# An antibody Fv against a bacterial HD domain-containing protein

The target was a bacterial HD domain-containing protein, and the sequence used may represent just one domain of it.

Target sequence: MPPIKKHVQLSMDRTGKSYREVHEWIDDPEKKNERHDFSKVLVHAKMFEEKYGAEAAQEYVEHLVADLKGKFGHVVEDSEALVADALKYFGAR

The site lay near the N-terminus of this sequence, where a helix runs into a short loop and another helix begins. The binder was an antibody Fv, made of a heavy and a light variable domain.

Starting design: VH: QVQLQESGPGLVKPSETLSLTCTVSGFPVSRKSWHWVRQAPGKGLEWLGVIFINGRTKYNTPFTSRLTISVDTSKNQFSLKLSSVTAADTAVYYCARLSLVDGGHWGQGTLVTVSS VL: EIVLTQSPDFQSVTPKEKVTITCRASQSGYIEIHWYQQKPDQSPKLLIKHNSELASGIPSRFSGSGSGTDFTLTINSLEAEDAATYYCQQAEELPHTFGQGTKLEIK

This is the structural model for those sequences.
Amino acid sequence: MPPIKKHVQLSMDRTGKSYREVHEWIDDPEKKNERHDFSKVLVHAKMFEEKYGAEAAQEYVEHLVADLKGKFGHVVEDSEALVADALKYFGAR
Amino acid sequence: QVQLQESGPGLVKPSETLSLTCTVSGFPVSRKSWHWVRQAPGKGLEWLGVIFINGRTKYNTPFTSRLTISVDTSKNQFSLKLSSVTAADTAVYYCARLSLVDGGHWGQGTLVTVSS
Amino acid sequence: EIVLTQSPDFQSVTPKEKVTITCRASQSGYIEIHWYQQKPDQSPKLLIKHNSELASGIPSRFSGSGSGTDFTLTINSLEAEDAATYYCQQAEELPHTFGQGTKLEIK
């Protein structure tokens, strides 16, 4: 999954604008971990609001939300499988 | 897998409003942007417009005064209205998901003929 | 608005030969091209996404390449069922635009 294309498409789906500058900043290969630091969300959102406006700050937040959902997506699927197996074992399914 | 299907009248009289609906299956209509494209007989593909998640729209320049795209989340549908039609609006109309990531996915298309 | 110009408009081709269709964009940048095949009375079918990635279920005789302003669809050994009209499309900028189409016929 090319993360820049995914985030650009999500921004375009929400707003009609790519916000490519925002997504490229967040996913800079040399600074990716520090730029995904949730303790900095207020600081970085304020930076983007001042630089590009409130919608850009929202798209910065949405970028982090999308990455978080991606990280937990497989956990949700694995948990659903475990629940299904347990129900089958105990004759509930 | 998203599935798209157009519906609506195949014949519209000149000066009236062309109205089409696209039913989206397999994904919530509220979670993506959705497009309309048309193709006049023997001609190429012409992008008409898009509706975004936030409800705003963008229309291709020739259509800005006549085109309305809307969403009905309760029916999982989005719609097109084109007012003041003429014979030049006779075309196959497609609803589509046009994505940078996944490419374009198209409905079957529906022919709309503008004739007396 | 990004104008896409395809070449040729029409080509009559012998089976088993290599076919090349070009798509030229009026401006460069972060433009990536999708390619579609359209047979009579059918909706467009996705062949290639973002310049070169083969779509699911598409035969390997189709390939795409290019960057910047010049993009190419190649059919390496033409088959009879490949007679169709081919379109390039950009999805990076609104309005989305399509090439004018290239019609391939079999000799």

All structures and changes in binding described here came from prediction, with nothing measured. Residues are numbered sequentially along each chain, without a standard antibody numbering scheme, and binder residues are marked heavy or light.

On the target, the helix carried K5, V8, Q9, M12, D13, R14 and T15, the loop carried G16 and S18, and R20 lay just beyond. In the starting design, heavy S33, I53 and R97 gathered around target D13, while heavy F52 and N54 met the end of the helix and heavy R56 formed a salt bridge with target E55. Heavy L100 and V101 lay along target K5, V8 and Q9. Light E32 and H50 faced target K5, and light Y30 and E92 faced target R20.

## CDR-L3 and CDR-H2 on either side of the target loop

Light E92->Y, in CDR-L3, was predicted to leave binding about the same. The glutamate had formed a salt bridge with target R20, whereas the tyrosine hydrogen-bonded to that arginine and rested against it. An aromatic ring with a hydroxyl is a reasonable partner for arginine, so one kind of contact may have stood in for the other. The starting design was retained.

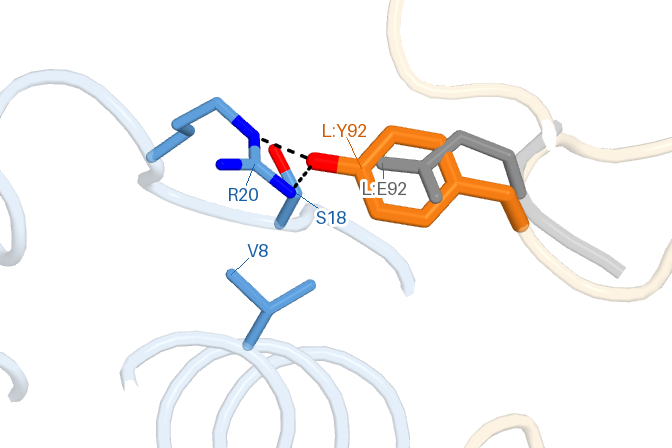
Light E92->Y is shown with the old side chain in gray, the new one in orange, and target V8, S18 and R20 in blue. The close-ups each come from a single predicted structure, whose polar contacts are dashed; the description keeps to bonds found in a majority of the models.

Heavy I53->T, in CDR-H2, was predicted to improve binding. The isoleucine had lain against target D13 and R14, with a hydrogen bond between its backbone and that of D13. Threonine kept this bond and the packing on D13 but gave up R14. Elsewhere, the backbone of heavy V101 gained a hydrogen bond to target Q9. Threonine is branched like isoleucine but smaller and polar, which may suit such a charged patch and let the neighbouring loops settle. This variant became the best design so far.

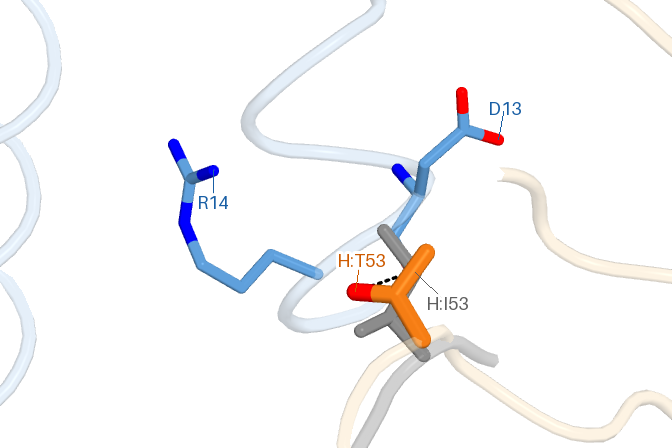
Heavy I53->T is shown beside target D13 and R14.

## The helix face from target K5 to D13

Heavy S99->R, in CDR-H3, was predicted to impair binding severely. The serine had hydrogen-bonded to target Q9. With arginine, the complex could not be modelled reliably, so there were no new contacts to interpret. A plausible reading is that a long, charged side chain did not fit where a small hydroxyl had approached the helix. Serine was kept.

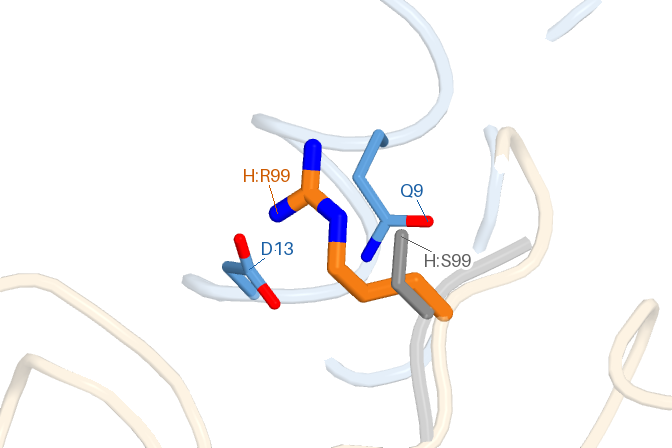
Heavy S99->R is shown with target Q9 and D13.

The variant heavy S33->I / light H50->Y was predicted to bind far more weakly than the best design so far. Heavy S33, in CDR-H1, had sat against target D13 and hydrogen-bonded to it through both backbone and side chain. Light H50, in CDR-L2, had hydrogen-bonded to target K5. No trustworthy arrangement of the complex emerged for the variant. Isoleucine would remove a hydroxyl and put nonpolar bulk beside a carboxylate, but the larger tyrosine might also have interfered, and the two effects could not be separated. Neither substitution was carried forward.

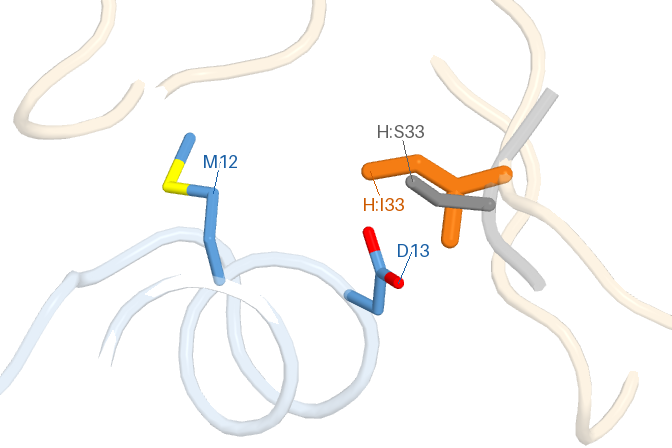
Heavy S33->I is shown near target M12 and D13.

## The end of the helix, from target D13 to G16

For heavy F52->N, in CDR-H2, the predicted effect was negative. The phenylalanine ring had covered target D13, R14, T15 and G16, where the helix turns into the loop. Asparagine reached only R14. Glycine leaves the backbone exposed and makes such a turn a good resting place for a nonpolar side chain, and the short, polar amide probably covered too little of it. The substitution was dropped.

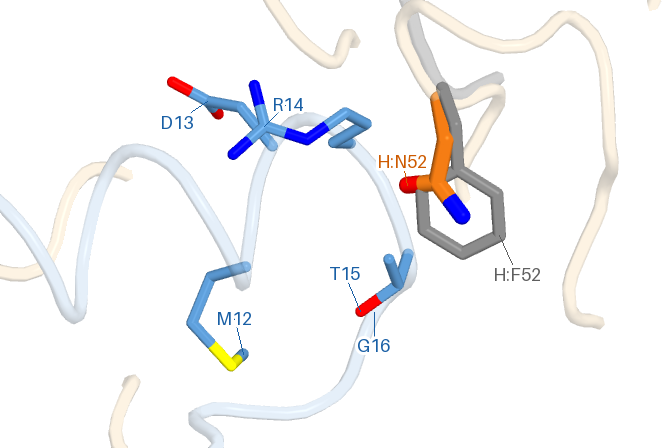
Heavy F52->N is shown with the target stretch from M12 to G16.

Heavy R97->S, in CDR-H3, was predicted to impair binding. The arginine had formed a salt bridge with target D13, while the serine made no lasting contact with the target. An aspartate surrounded by a binder loses some of its water and benefits from a nearby positive charge. Serine has neither the charge nor the reach, which likely accounted for the loss. Arginine stayed.

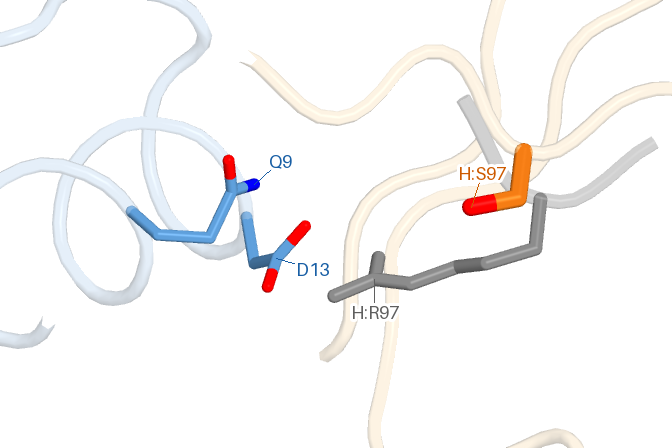
Heavy R97->S is shown alongside target Q9 and D13.

With heavy F52->L, the Fv was predicted to bind more tightly. Leucine lay against target D13, R14, T15 and G16, just as phenylalanine had, so the contacts alone did not explain the gain. Perhaps a smaller, more flexible hydrophobic group followed the turn more easily than a flat ring. Leucine joined heavy T53 in the best design so far.

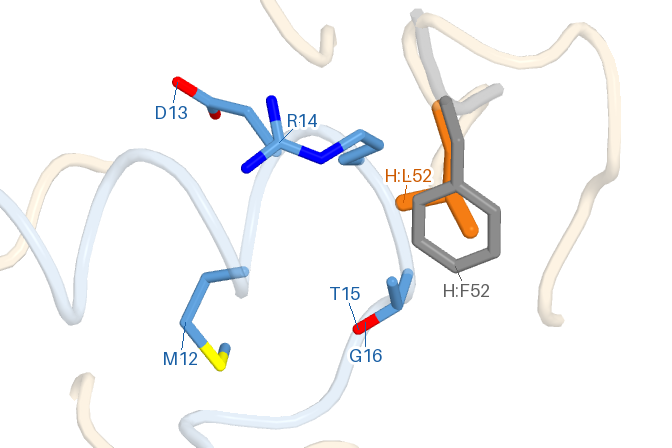
Heavy F52->L is shown with target M12, D13, R14, T15 and G16.

With heavy L52->Q, the Fv was predicted to bind more weakly. Glutamine made a hydrogen bond to the backbone of target T15, but its packing shrank to that residue, where leucine had spanned D13 to G16. A new hydrogen bond often merely replaces one to water, and here it apparently did not repay the lost coverage. Together with the asparagine result, this suggested that the position favored a nonpolar side chain. Leucine was retained.

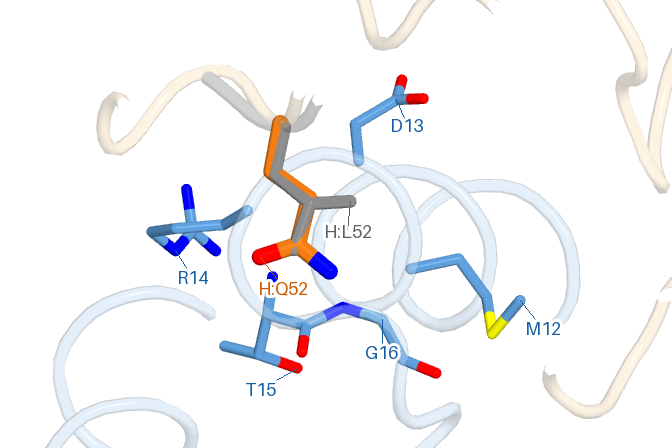
Heavy L52->Q is shown beside target residues M12 through G16.

The pair heavy N54->T / light H50->Q was predicted to improve binding. Heavy N54 had hydrogen-bonded to the backbone of target R14, and threonine instead packed against that residue. Light H50 had only grazed target K5 in the best design so far, whereas glutamine both hydrogen-bonded to the lysine and lay along it. Meanwhile, heavy L52 lost its contact with target G16.

A flexible amide can accept a hydrogen bond from lysine, and a threonine methyl can rest on the nonpolar part of arginine. Either or both may have helped, since neither was tried alone. Both were carried forward.

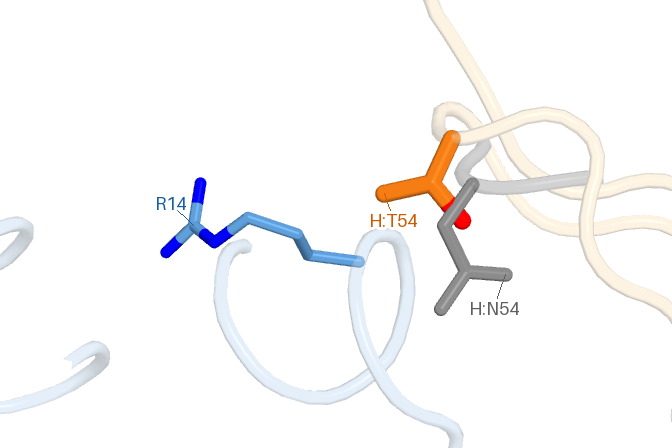
Heavy N54->T is shown next to target R14.

## CDR-H3 and CDR-L3 near target M12

Heavy L100->I, in CDR-H3, had an essentially neutral predicted effect. Both residues hydrogen-bonded to target Q9 through the backbone, and isoleucine added packing against target M12. The backbone bond did not seem to depend on the side chain's shape, and the added hydrophobic contact brought no evident benefit. Leucine stayed.

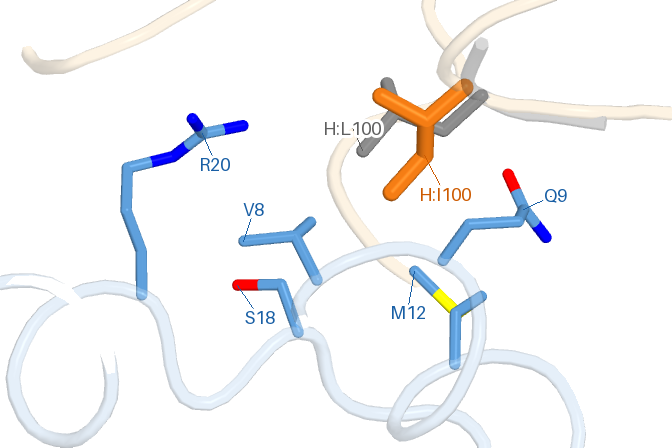
Heavy L100->I is shown among target V8, Q9, M12, S18 and R20.

Light E92->H was predicted to bind about as tightly as the best design so far. By then the glutamate had a hydrogen bond to target S18 as well as its salt bridge with R20. Histidine lost both and only brushed target M12, while heavy K58 gained a hydrogen bond to the backbone of target T15. That bond may have compensated, or the glutamate's contacts may have been worth little to begin with. The substitution was not kept.

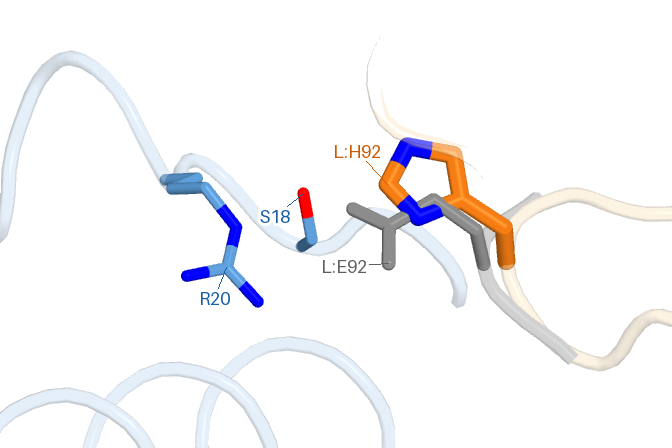
Light E92->H is shown with target S18 and R20.

## CDR-H1 and CDR-L2 along the helix

For heavy S33->N / light Q50->D, the predicted effect was negative. Heavy N33 kept the backbone hydrogen bond and packing with target D13, but the serine's side-chain bond to D13 gave way to one with the backbone of target M12. Light D50 formed a salt bridge with target K5 in place of the glutamine's hydrogen bond and packing. Heavy L52 also lost its contact with target D13.

A looser fit around the target aspartate may have outweighed the new charge pair, or the shorter light D50 may itself have been a poorer partner for the lysine. The loss could not be assigned to either substitution, and both were dropped.

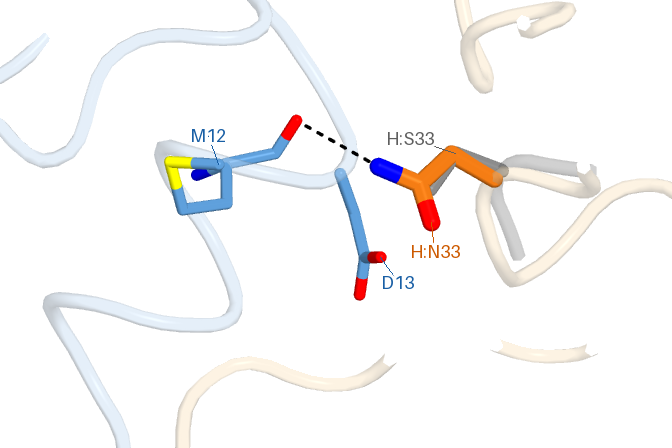
Heavy S33->N is shown beside target M12 and D13.

Heavy K32->L, in CDR-H1, was predicted to make little difference to binding. Lysine and leucine alike made only glancing contact with target D13, although heavy L100 gained packing against target V8 in the variant. The position seemed too peripheral for the loss of its charge to matter. Lysine was retained.

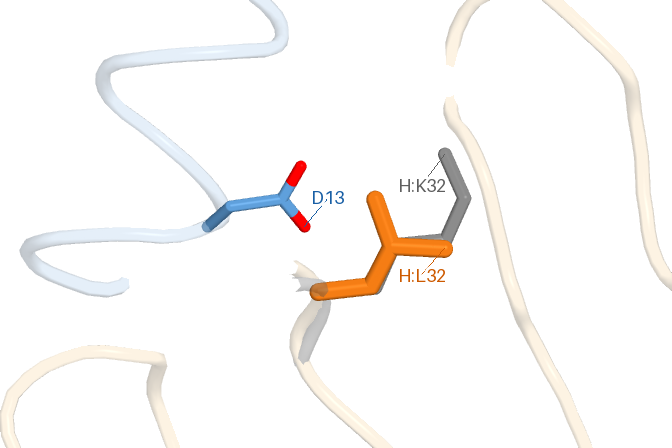
Heavy K32->L is shown with target D13.

## The surface between target V8 and R20

For light E92->D, predicted binding was about unchanged. Aspartate kept the negative charge but, being shorter, barely reached target M12 and R20, and both the hydrogen bond to S18 and the salt bridge with R20 were lost. With tyrosine and histidine also tolerated, the simplest inference was that these contacts contributed little, as is common for salt bridges exposed to water. Glutamate stayed.

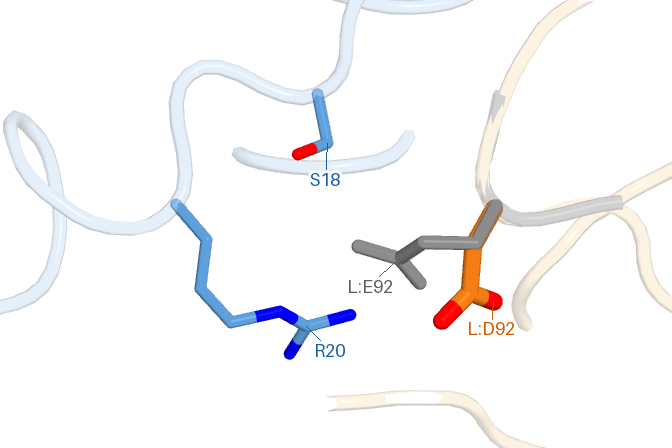
Light E92->D is shown near target S18 and R20.

Heavy L100->M was predicted neither to improve nor to impair binding appreciably. Methionine preserved the backbone hydrogen bond to target Q9 and added packing against target V8. As with isoleucine, a different hydrophobic side chain found another neighbour without a clear gain, suggesting that its exact shape mattered little. Leucine was kept.

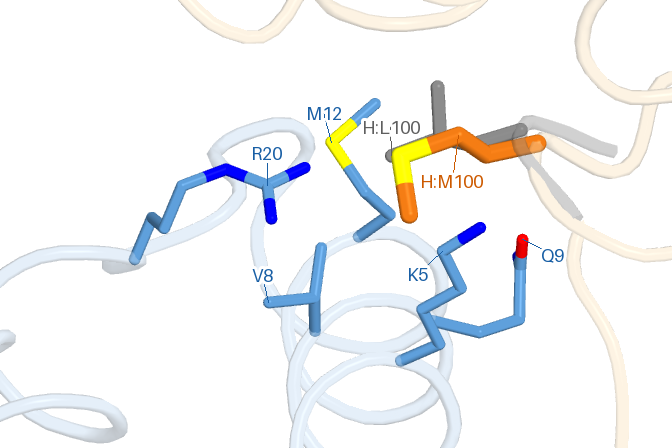
Heavy L100->M is shown with target K5, V8, Q9, M12 and R20.

## The interface as a whole

The best design overall carried heavy F52->L / heavy I53->T / heavy N54->T / light H50->Q. It was predicted to bind far more tightly than the starting design, with moderate confidence in the modelled interface.

Final design: VH: QVQLQESGPGLVKPSETLSLTCTVSGFPVSRKSWHWVRQAPGKGLEWLGVILTTGRTKYNTPFTSRLTISVDTSKNQFSLKLSSVTAADTAVYYCARLSLVDGGHWGQGTLVTVSS VL: EIVLTQSPDFQSVTPKEKVTITCRASQSGYIEIHWYQQKPDQSPKLLIKQNSELASGIPSRFSGSGSGTDFTLTINSLEAEDAATYYCQQAEELPHTFGQGTKLEIK

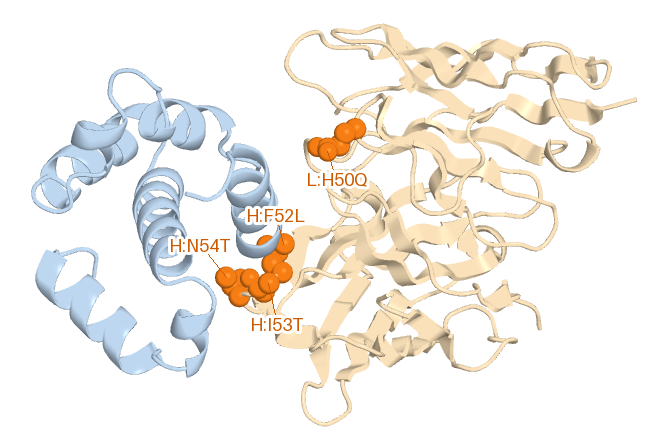
The whole final complex is shown with the target in pale blue, the binder in pale orange, and the side chains that differ from the start as orange spheres.

The predictions favored a binder built around target D13, with a positive charge from heavy R97, hydrogen bonds from the small heavy S33, and a compact, polar threonine at heavy 53. Over the adjoining turn they favored a hydrophobic side chain at heavy 52, with leucine ahead of phenylalanine. Heavy T54 against target R14 and light Q50 against target K5 were favored as a pair. Target Q9 was held by the small heavy S99 and the backbones of heavy L100 and V101. Light Y30 and L94 lay against target R20 and G16, respectively, but were never varied.

The predictions disfavored polar amides at heavy 52, serine in place of the arginine at heavy 97 and, most strongly among single substitutions, arginine at heavy 99. Larger residues at heavy 33 also looked risky, although they were only tried alongside changes at light 50. Heavy 32, heavy 100 and light 92 tolerated the substitutions tried without benefiting from them. Overall, the predictions favored a close, chemically matched fit along the helix and its end over additional contacts at the margins.